# Mutations in a minibinder against an HTH domain-containing protein

The target is an HTH domain-containing protein from Alphaproteobacteria.

Target sequence: MAEVKIHVDRLEDMASRFTAAWKKAEAGEAVDERHLSFESWSALTQALSVKRLELLKWLNAHEEPSIRSLSKSLHRDYRRVHEDVQILRTAGLIAGDSLHVECDRIHTEIAL

Starting binder sequence: SSSELLEEFLKAIEILKNSDDEEIQAKAREKIRELAKELGKILGKKKVEIYFIDDSGKPKYAPSIFQ

Here is the predicted structure of the unmutated complex.
């Protein structure tokens, strides 16, 4: 099961995760990690809106051959769906050359 | 050479952390992004994908990956 870990933290924290993964790789360890860090809760909520999360859930459960087909399935405007797909591709959640979702689970931990 | 890239990456992080100058911060963020891409190519053979998305709503920060 592919999982992406979502963080709301600083660039320094991302750098630490990168360094840790790098040291594992240098030691010859198998490394298979996917992290998506947002600088703020505002950045996170702007990127992962309700409609975009619903779109991800749909694509995880259904195959769609095109963005046009996806927009019809979701009963949403084509241009808005196209924008959502592009943003999700930029975040690494949808493949760059298809409508494949890169993970089955999104994991985050909210500290109050 | 790969250890040199990591050293430059960490140095750019320290510059970003310690500077209040918006132009210095912008240059450091761009350098971090460039180095992360190069280091990610090396680590990509070992299936590491690490993404950082900044606050695109703030002027004077590095560009958002939402462009």
């Amino acid at each position: 099961m592919a999982e992406v870990k979502i963080h709301v933290d600083r660039l320094e924290d991302m750098a630490s995760r990168f360094t840790a993964a790098w040291k594992k790789a240098e030691a010859g360890e198998a490394v298979d990690e996917r992290h998506l860090s947002f600088e703020s809760w505002s950045a996170l909520t702007q990127a992962l809106s309700v409609k975009r999360l619903e779109l991800l859930k749909w694509l995880n459960a259904h195959e769609e051959p095109s963005i046009r087909s996806l927009s019809k399935s979701l009963h949403r405007d084509y241009r808005r769906v196209h924008e959502d797909v592009q943003i999700l591709r930029t975040a690494g959640l949808i493949a760059g050359d298809s409508l494949h979702v890169e993970c089955d689970r999104i994991h985050t931990e909210i500290a109050l | 050479s790969s250890s040199e890239l990591l050293e430059e990456f960490l140095k750019a992080i320290e510059i970003l952390k310690n500077s209040d100058d918006e132009e210095i911060q912008a240059k450091a963020r761009e350098k971090i992004r460039e180095l992360a891409k190069e280091l990610g190519k090396i680590l990509g053979k070992k299936k590491v994908e690490i993404y950082f998305i900044d606050d695109s709503g703030k002027p004077k920060y590095a560009p958002s990956i939402f462009q």

All structures and binding outcomes described here are computational predictions, and none has been measured.

## Design 1: leucine 43 to methionine and tyrosine 51 to lysine

These mutations are predicted to leave binding about level with the reference, the best design so far and initially the starting binder. In the reference, binder Leu43 in helix 2 lies against target Trp22. Binder Tyr51 in strand 1 forms backbone hydrogen bonds with target His35 and Ser37 and rests on Leu36, Ala91 and Gly92. The mutant cannot be placed reliably on the target, so its contacts are unknown.

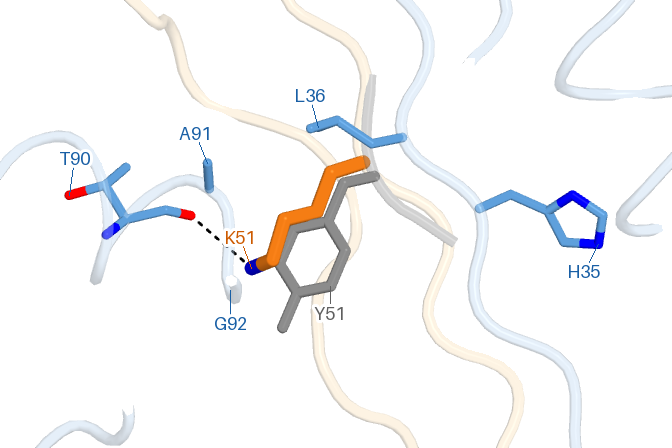
Binder tyrosine 51 to lysine, with the old side chain gray, the new one orange, and target His35, Leu36, Thr90, Ala91 and Gly92 blue. Each close-up shows one of several predicted models, with close polar atoms joined by dashes; some don't hold up in repeat predictions, and the text doesn't count them.

## Design 2: aspartate 54 to threonine

Little change in binding is expected. Binder Asp54, a loop residue, only grazes target Glu39 and Ala43. Threonine removes a negative charge near that glutamate, but the modelled pose is too uncertain to interpret.

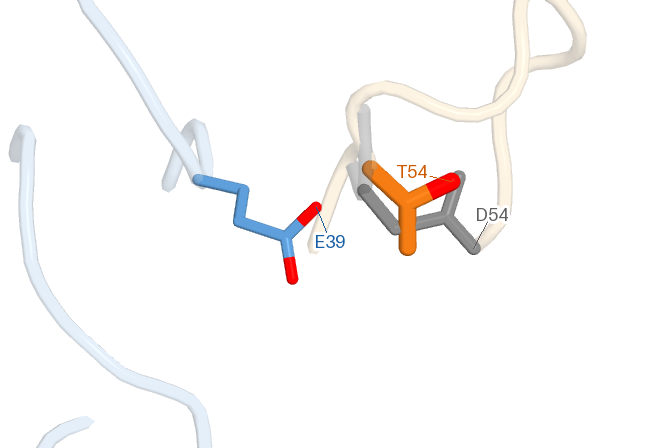
Binder aspartate 54 to threonine, beside target Glu39.

## Design 3: isoleucine 42 to valine and phenylalanine 52 to glutamine

This design is neither a better nor a poorer predicted binder. Binder Ile42 in helix 2 touches target Trp22, while binder Phe52 in strand 1 sits among target Arg10, Leu11, Met14, Ser37 and Glu39. Both mutations reduce nonpolar surface, but without a dependable pose the tie is weak evidence that this surface is dispensable.

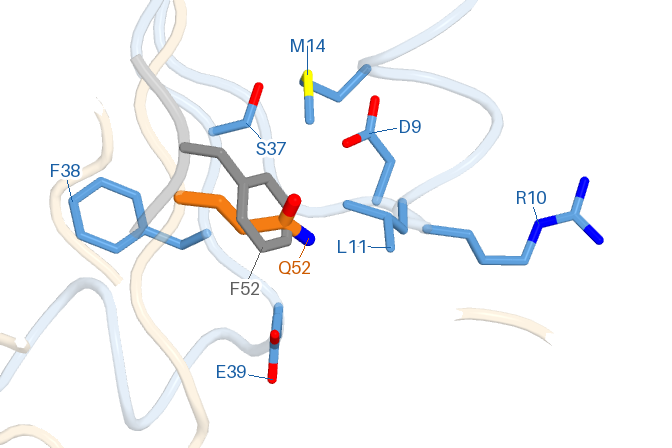
Binder phenylalanine 52 to glutamine, with target Arg10, Leu11, Met14, Ser37 and Glu39.

## Design 4: tyrosine 51 to alanine

The mutation is predicted to be roughly neutral. Alanine lacks the ring that covers target Leu36, Ala91 and Gly92. The placement is again uncertain, so contacts cannot explain the result.

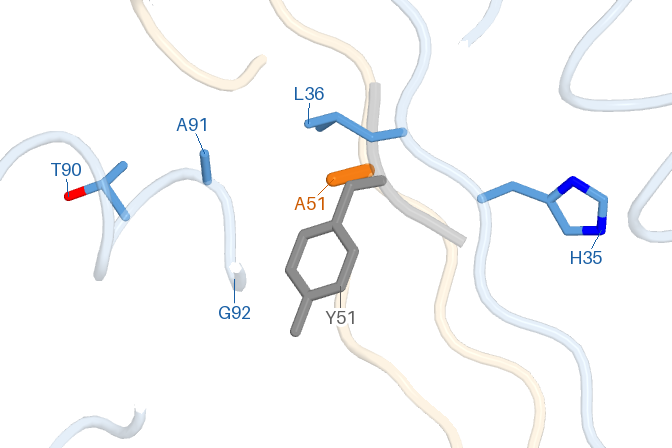
Binder tyrosine 51 to alanine, near target Leu36, Ala91 and Gly92.

## Design 5: leucine 39 to isoleucine

This exchange is predicted to be harmless, though without benefit. From binder helix 2, both residues meet target Phe18 and Trp22, suggesting that these rings accept either aliphatic shape.

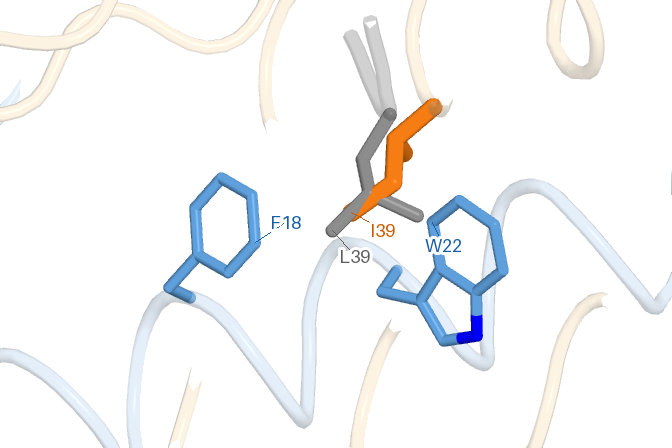
Binder leucine 39 to isoleucine at target Phe18 and Trp22, with the old binder superimposed on the new pose.

## Design 6: isoleucine 13 to valine

Predicted binding stays about the same. Binder Ile13 in helix 1 reaches target Leu11 and Ala15, whereas the shorter valine reaches only Ala15. The lost contact appears to matter little in this background.

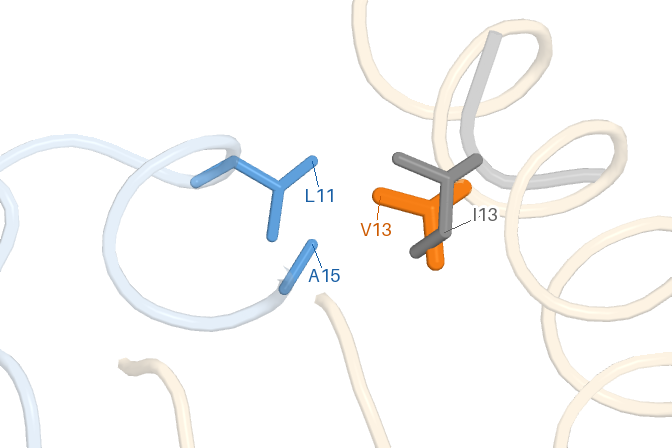
Binder isoleucine 13 to valine at target Leu11 and Ala15, with the old binder superimposed on the new pose.

## Design 7: isoleucine 13 to methionine, leucine 39 to methionine and glutamate 49 to arginine

The combination is expected neither to help nor to hurt, and the starting binder remains the reference. Binder Met13 keeps target Ala15 and trades Leu11 for Ser16, while binder Met39 retains target Phe18 and Trp22. In strand 1, binder Glu49 forms a salt bridge with target Arg34. Arginine instead puts like charges together there but bridges to target Glu102, effects that may offset each other.

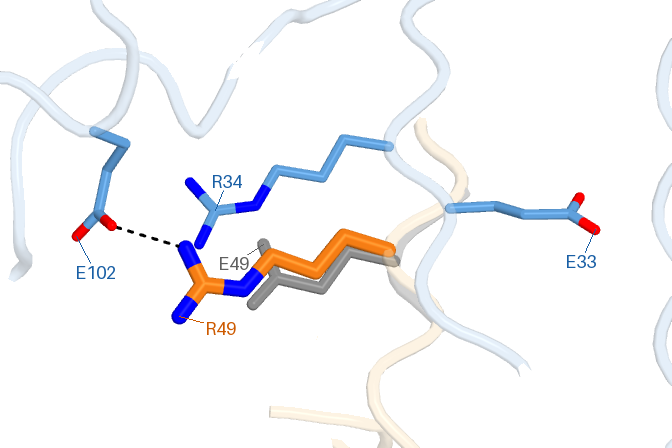
Binder glutamate 49 to arginine, with target Glu33, Arg34 and Glu102.

## Design 8: phenylalanine 9 to tryptophan, isoleucine 50 to tyrosine and aspartate 55 to lysine

This design is a better predicted binder and becomes the reference, with all its mutations carried forward. In helix 1, binder Phe9 touches target Phe18, and the larger tryptophan also covers Met14 and Ala15. In strand 1, binder Tyr50 keeps the isoleucine's contacts with target Met14, Phe18 and His35. It also lies along target Arg17 and hydrogen-bonds to that residue's backbone and to Glu33.

In the loop, binder Lys55 preserves the aspartate's packing and backbone hydrogen bond with target Glu39 while removing a negative charge. Broader aromatic coverage, new hydrogen bonds and more compatible charge could each contribute, and their effects are not separated here.

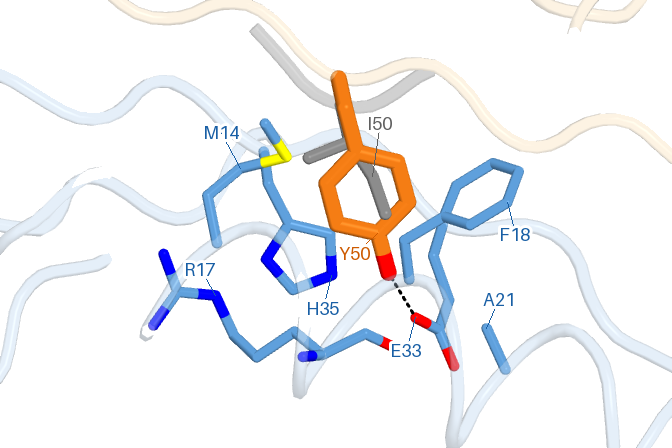
Binder isoleucine 50 to tyrosine, among target Met14, Arg17, Phe18, Glu33 and His35.

## Design 9: tyrosine 61 to valine

The mutation is expected to help and is retained in the new reference. Both tyrosine and valine touch target Met14 from binder strand 2, and binder Phe52 now packs against that methionine too, a contact absent from design 8. The smaller side chain may let the neighboring groups settle more closely around it.

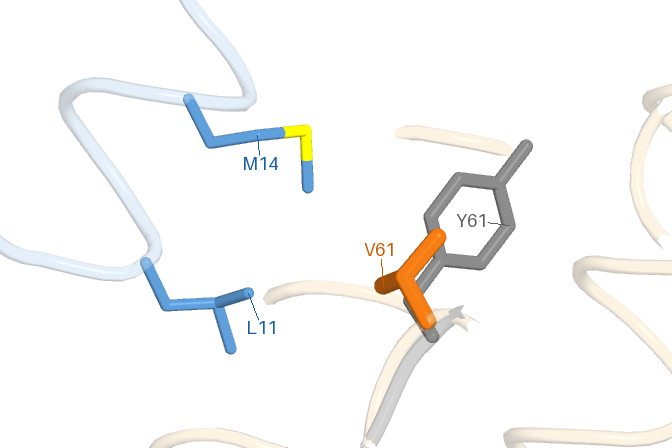
Binder tyrosine 61 to valine, near target Leu11 and Met14.

## Design 10: phenylalanine 52 to tyrosine and proline 63 to isoleucine

Together these mutations are predicted to be helpful, and both enter the reference. Binder Tyr52 keeps the phenylalanine's packing and adds hydrogen bonds to the backbone of target Asp9 and Leu11, as its hydroxyl group allows. In strand 2, binder Pro63 has no consistent target contact, whereas isoleucine reaches target Phe18 and is generally better suited to a strand.

Either mutation could account for the gain. It comes even though binder Ser2 leaves target Trp22, binder Phe66 leaves target Phe18, and binder Glu49 approaches the like charge of target Glu102.

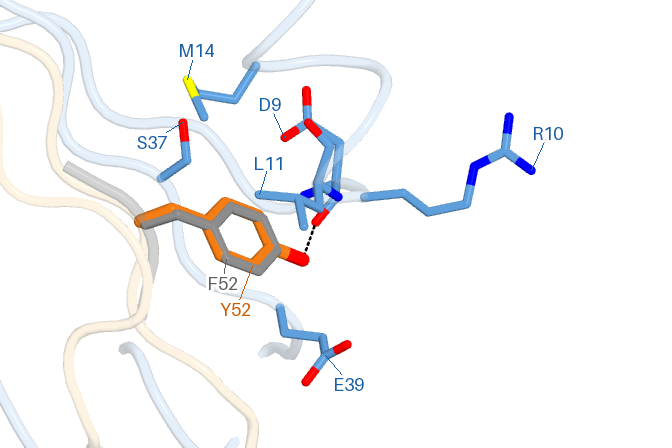
Binder phenylalanine 52 to tyrosine, with target Asp9, Arg10, Leu11, Met14, Ser37 and Glu39.

## Design 11: phenylalanine 66 to leucine

The leucine variant is a better predicted binder and takes over as the reference. At this position in binder strand 2, either side chain only brushes target Arg34, so the contacts do not explain the improvement.

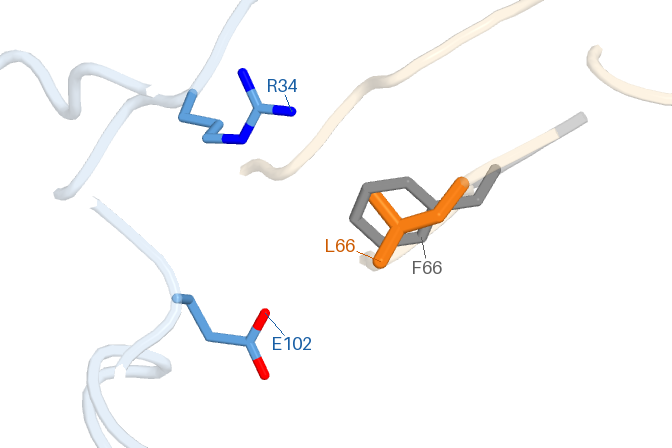
Binder phenylalanine 66 to leucine, near target Arg34 and Glu102.

## Design 12: tyrosine 51 to serine, isoleucine 53 to methionine and lysine 55 to glutamine

These mutations are expected to hurt and are not kept. Binder Ser51 maintains the backbone pairing but loses the tyrosine's packing on target Leu36, Ala91 and Gly92. Farther along strand 1, binder Met53 keeps the isoleucine's contact with target Phe38 and spreads onto Leu36, Thr90 and Ala91. Binder Gln55 retains the backbone hydrogen bond to target Glu39 but not the packing, and binder Trp9 loses target Met14. The methionine may be an incomplete substitute for the missing ring, although no mutation is isolated.

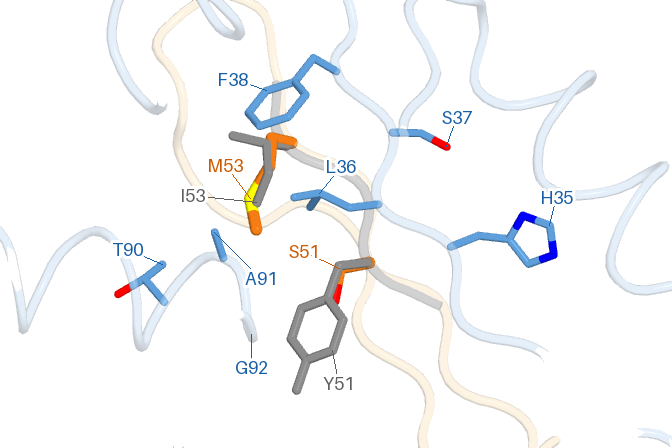
Binder isoleucine 53 to methionine and tyrosine 51 to serine, with target Leu36, Phe38, Thr90, Ala91 and Gly92.

## Design 13: leucine 6 to histidine, leucine 39 to methionine and lysine 55 to tyrosine

The result is a poorer predicted binder, and the reference stands. Binder Leu6 in helix 1 rests on target Phe18, but histidine instead touches Thr19 and Trp22 and hydrogen-bonds to Thr19. Binder Met39 and Tyr55 keep their predecessors' contacts. Less nonpolar cover on target Phe18 is a plausible cause, as is losing the positive charge near target Glu39.

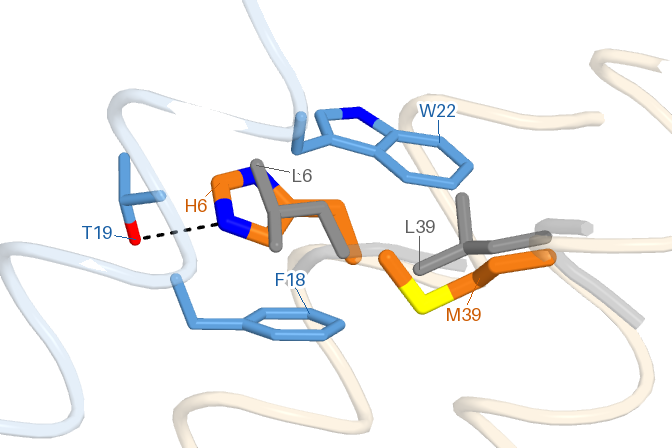
Binder leucine 6 to histidine and leucine 39 to methionine, at target Phe18, Thr19 and Trp22.

## Design 14: isoleucine 63 to arginine

This mutation is predicted to be very harmful and is discarded. Binder Ile63 packs against target Phe18, while arginine finds no stable partner on the target. New contacts from binder Val48 to target Ala21 and from binder Tyr50 to target His35 do not compensate. A long, charged side chain probably fits poorly beside the nonpolar ring.

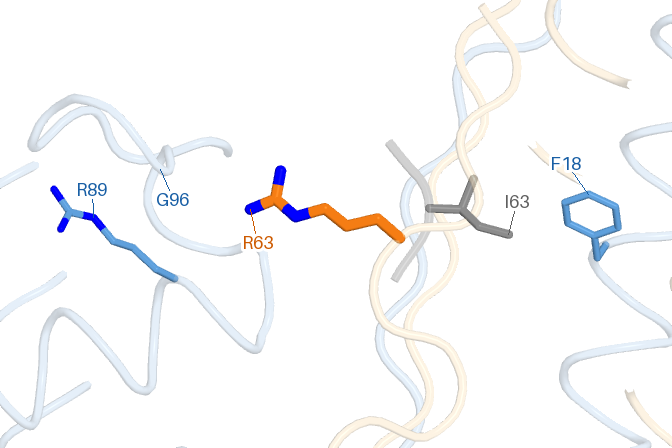
Binder isoleucine 63 to arginine, with target Phe18, Arg89 and Gly96.

## Design 15: serine 2 to asparagine, lysine 47 to leucine and glutamate 49 to asparagine

This design is a much poorer predicted binder, so the reference is unchanged. In helix 1, binder Asn2 loses the serine's hydrogen bond to target Glu26. In strand 1, binder Lys47 pairs its backbone with target Val31 and Glu33 and lies against Asp32, and leucine gives all this up for contact with Phe18.

Binder Asn49 keeps its backbone pairing and avoids the like charge of target Glu102, but loses the salt bridge to Arg34. Binder Tyr50 also loses its hydrogen bond to the backbone of target Arg17. Together these changes suggest a loosened end of the paired strand, without identifying one mutation as the cause.

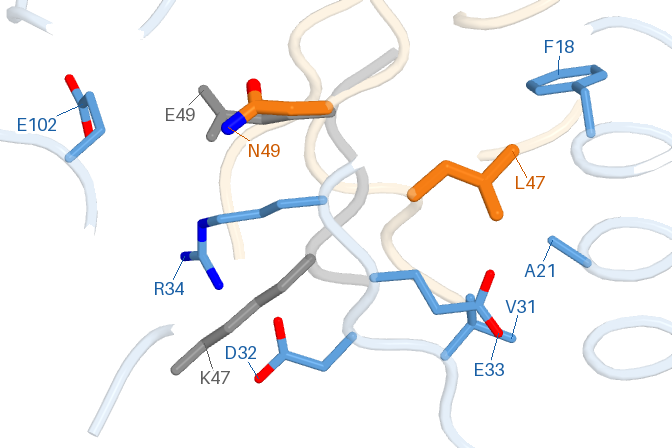
Binder glutamate 49 to asparagine and lysine 47 to leucine, with target Phe18, Val31, Asp32, Glu33 and Arg34.

## Design 16: valine 48 to isoleucine and aspartate 54 to valine

The pair is expected to hurt considerably and is not adopted. In strand 1, binder Ile48 keeps the valine's contact with target Val31 and adds Phe18, while binder Trp9 loses target Met14. Binder Val54, like the aspartate, scarcely meets target Glu39 and Ala43. Crowding near target Phe18 or an altered binder loop is possible, but these small contact changes do not explain so large a decline.

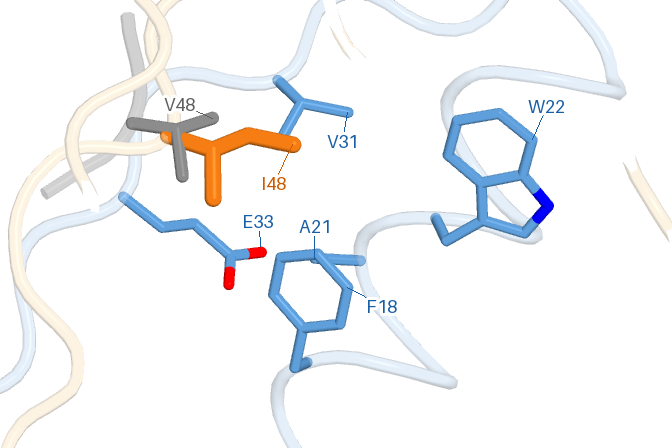
Binder valine 48 to isoleucine, among target Phe18, Ala21, Trp22, Val31 and Glu33.

## Design 17: tryptophan 9 to phenylalanine and tyrosine 51 to lysine

These mutations are predicted to be harmful and are not retained. Binder Phe9 still touches target Phe18 but no longer Met14 or Ala15, and binder Tyr52 also loses target Met14. Binder Lys51 preserves the backbone pairing and contact with target Leu36 and Ala91, loses Gly92, and hydrogen-bonds to the backbone of Thr90. Reduced cover on target Met14 may explain the decline, though the lysine could contribute.

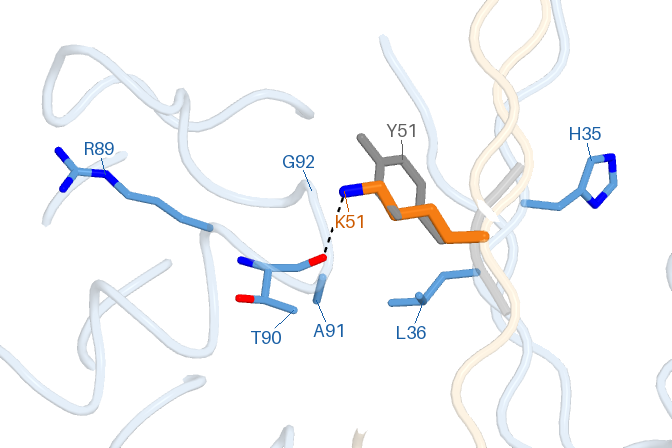
Binder tyrosine 51 to lysine, with target His35, Leu36, Thr90, Ala91 and Gly92.

## Final design

Design 11 is the best overall, a far better predicted binder than the starting sequence, with a confidently modelled interface. Its mutated residues are Trp9, Tyr50, Tyr52, Lys55, Val61, Ile63 and Leu66.

Final binder sequence: SSSELLEEWLKAIEILKNSDDEEIQAKAREKIRELAKELGKILGKKKVEYYYIDKSGKPKVAISILQ

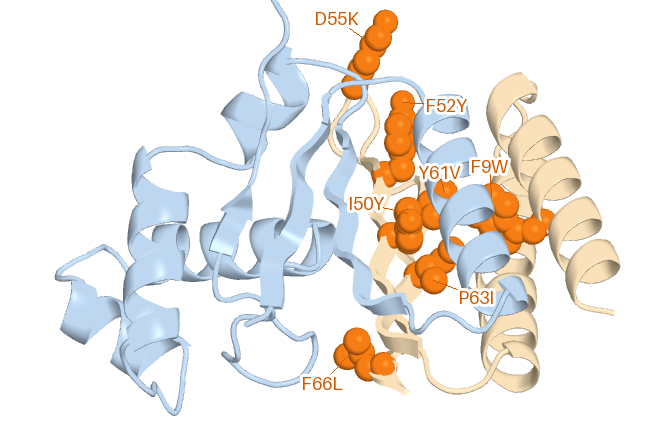
The final complex, with the target pale blue, the binder pale orange, and side chains that differ from the start as orange spheres.

## What the predictions favor against this target

The predictions favor a binder strand, positions 47 to 53, whose backbone pairs with the target from Val31 to Glu39. The best design places binder Lys47 beside target Asp32, Glu49 against target Arg34, and Lys55 beside target Glu39. Tyrosines at binder positions 50 and 52 combine packing around target Met14 with hydrogen bonds to the target backbone, while binder Tyr51 covers target Leu36, Ala91 and Gly92.

The target helix bearing Leu11, Met14, Phe18 and Trp22 appears to want nonpolar cover. Binder Trp9 supplies a broad ring, supported by aliphatic side chains at positions 6, 13, 39, 43 and 63. Binder positions 13 and 39 tolerate conservative changes in the starting background. More bulk is not always favored, since valine is preferred to tyrosine at binder position 61 and leucine to phenylalanine at 66.

The clearest thing to avoid is arginine at binder position 63, beside target Phe18. Designs that disrupt the strand pairing at binder position 47, put histidine at 6, pair isoleucine at 48 with valine at 54, or give up rings at 9 or 51 in the improved binder are also disfavored, although that evidence comes from combined mutations.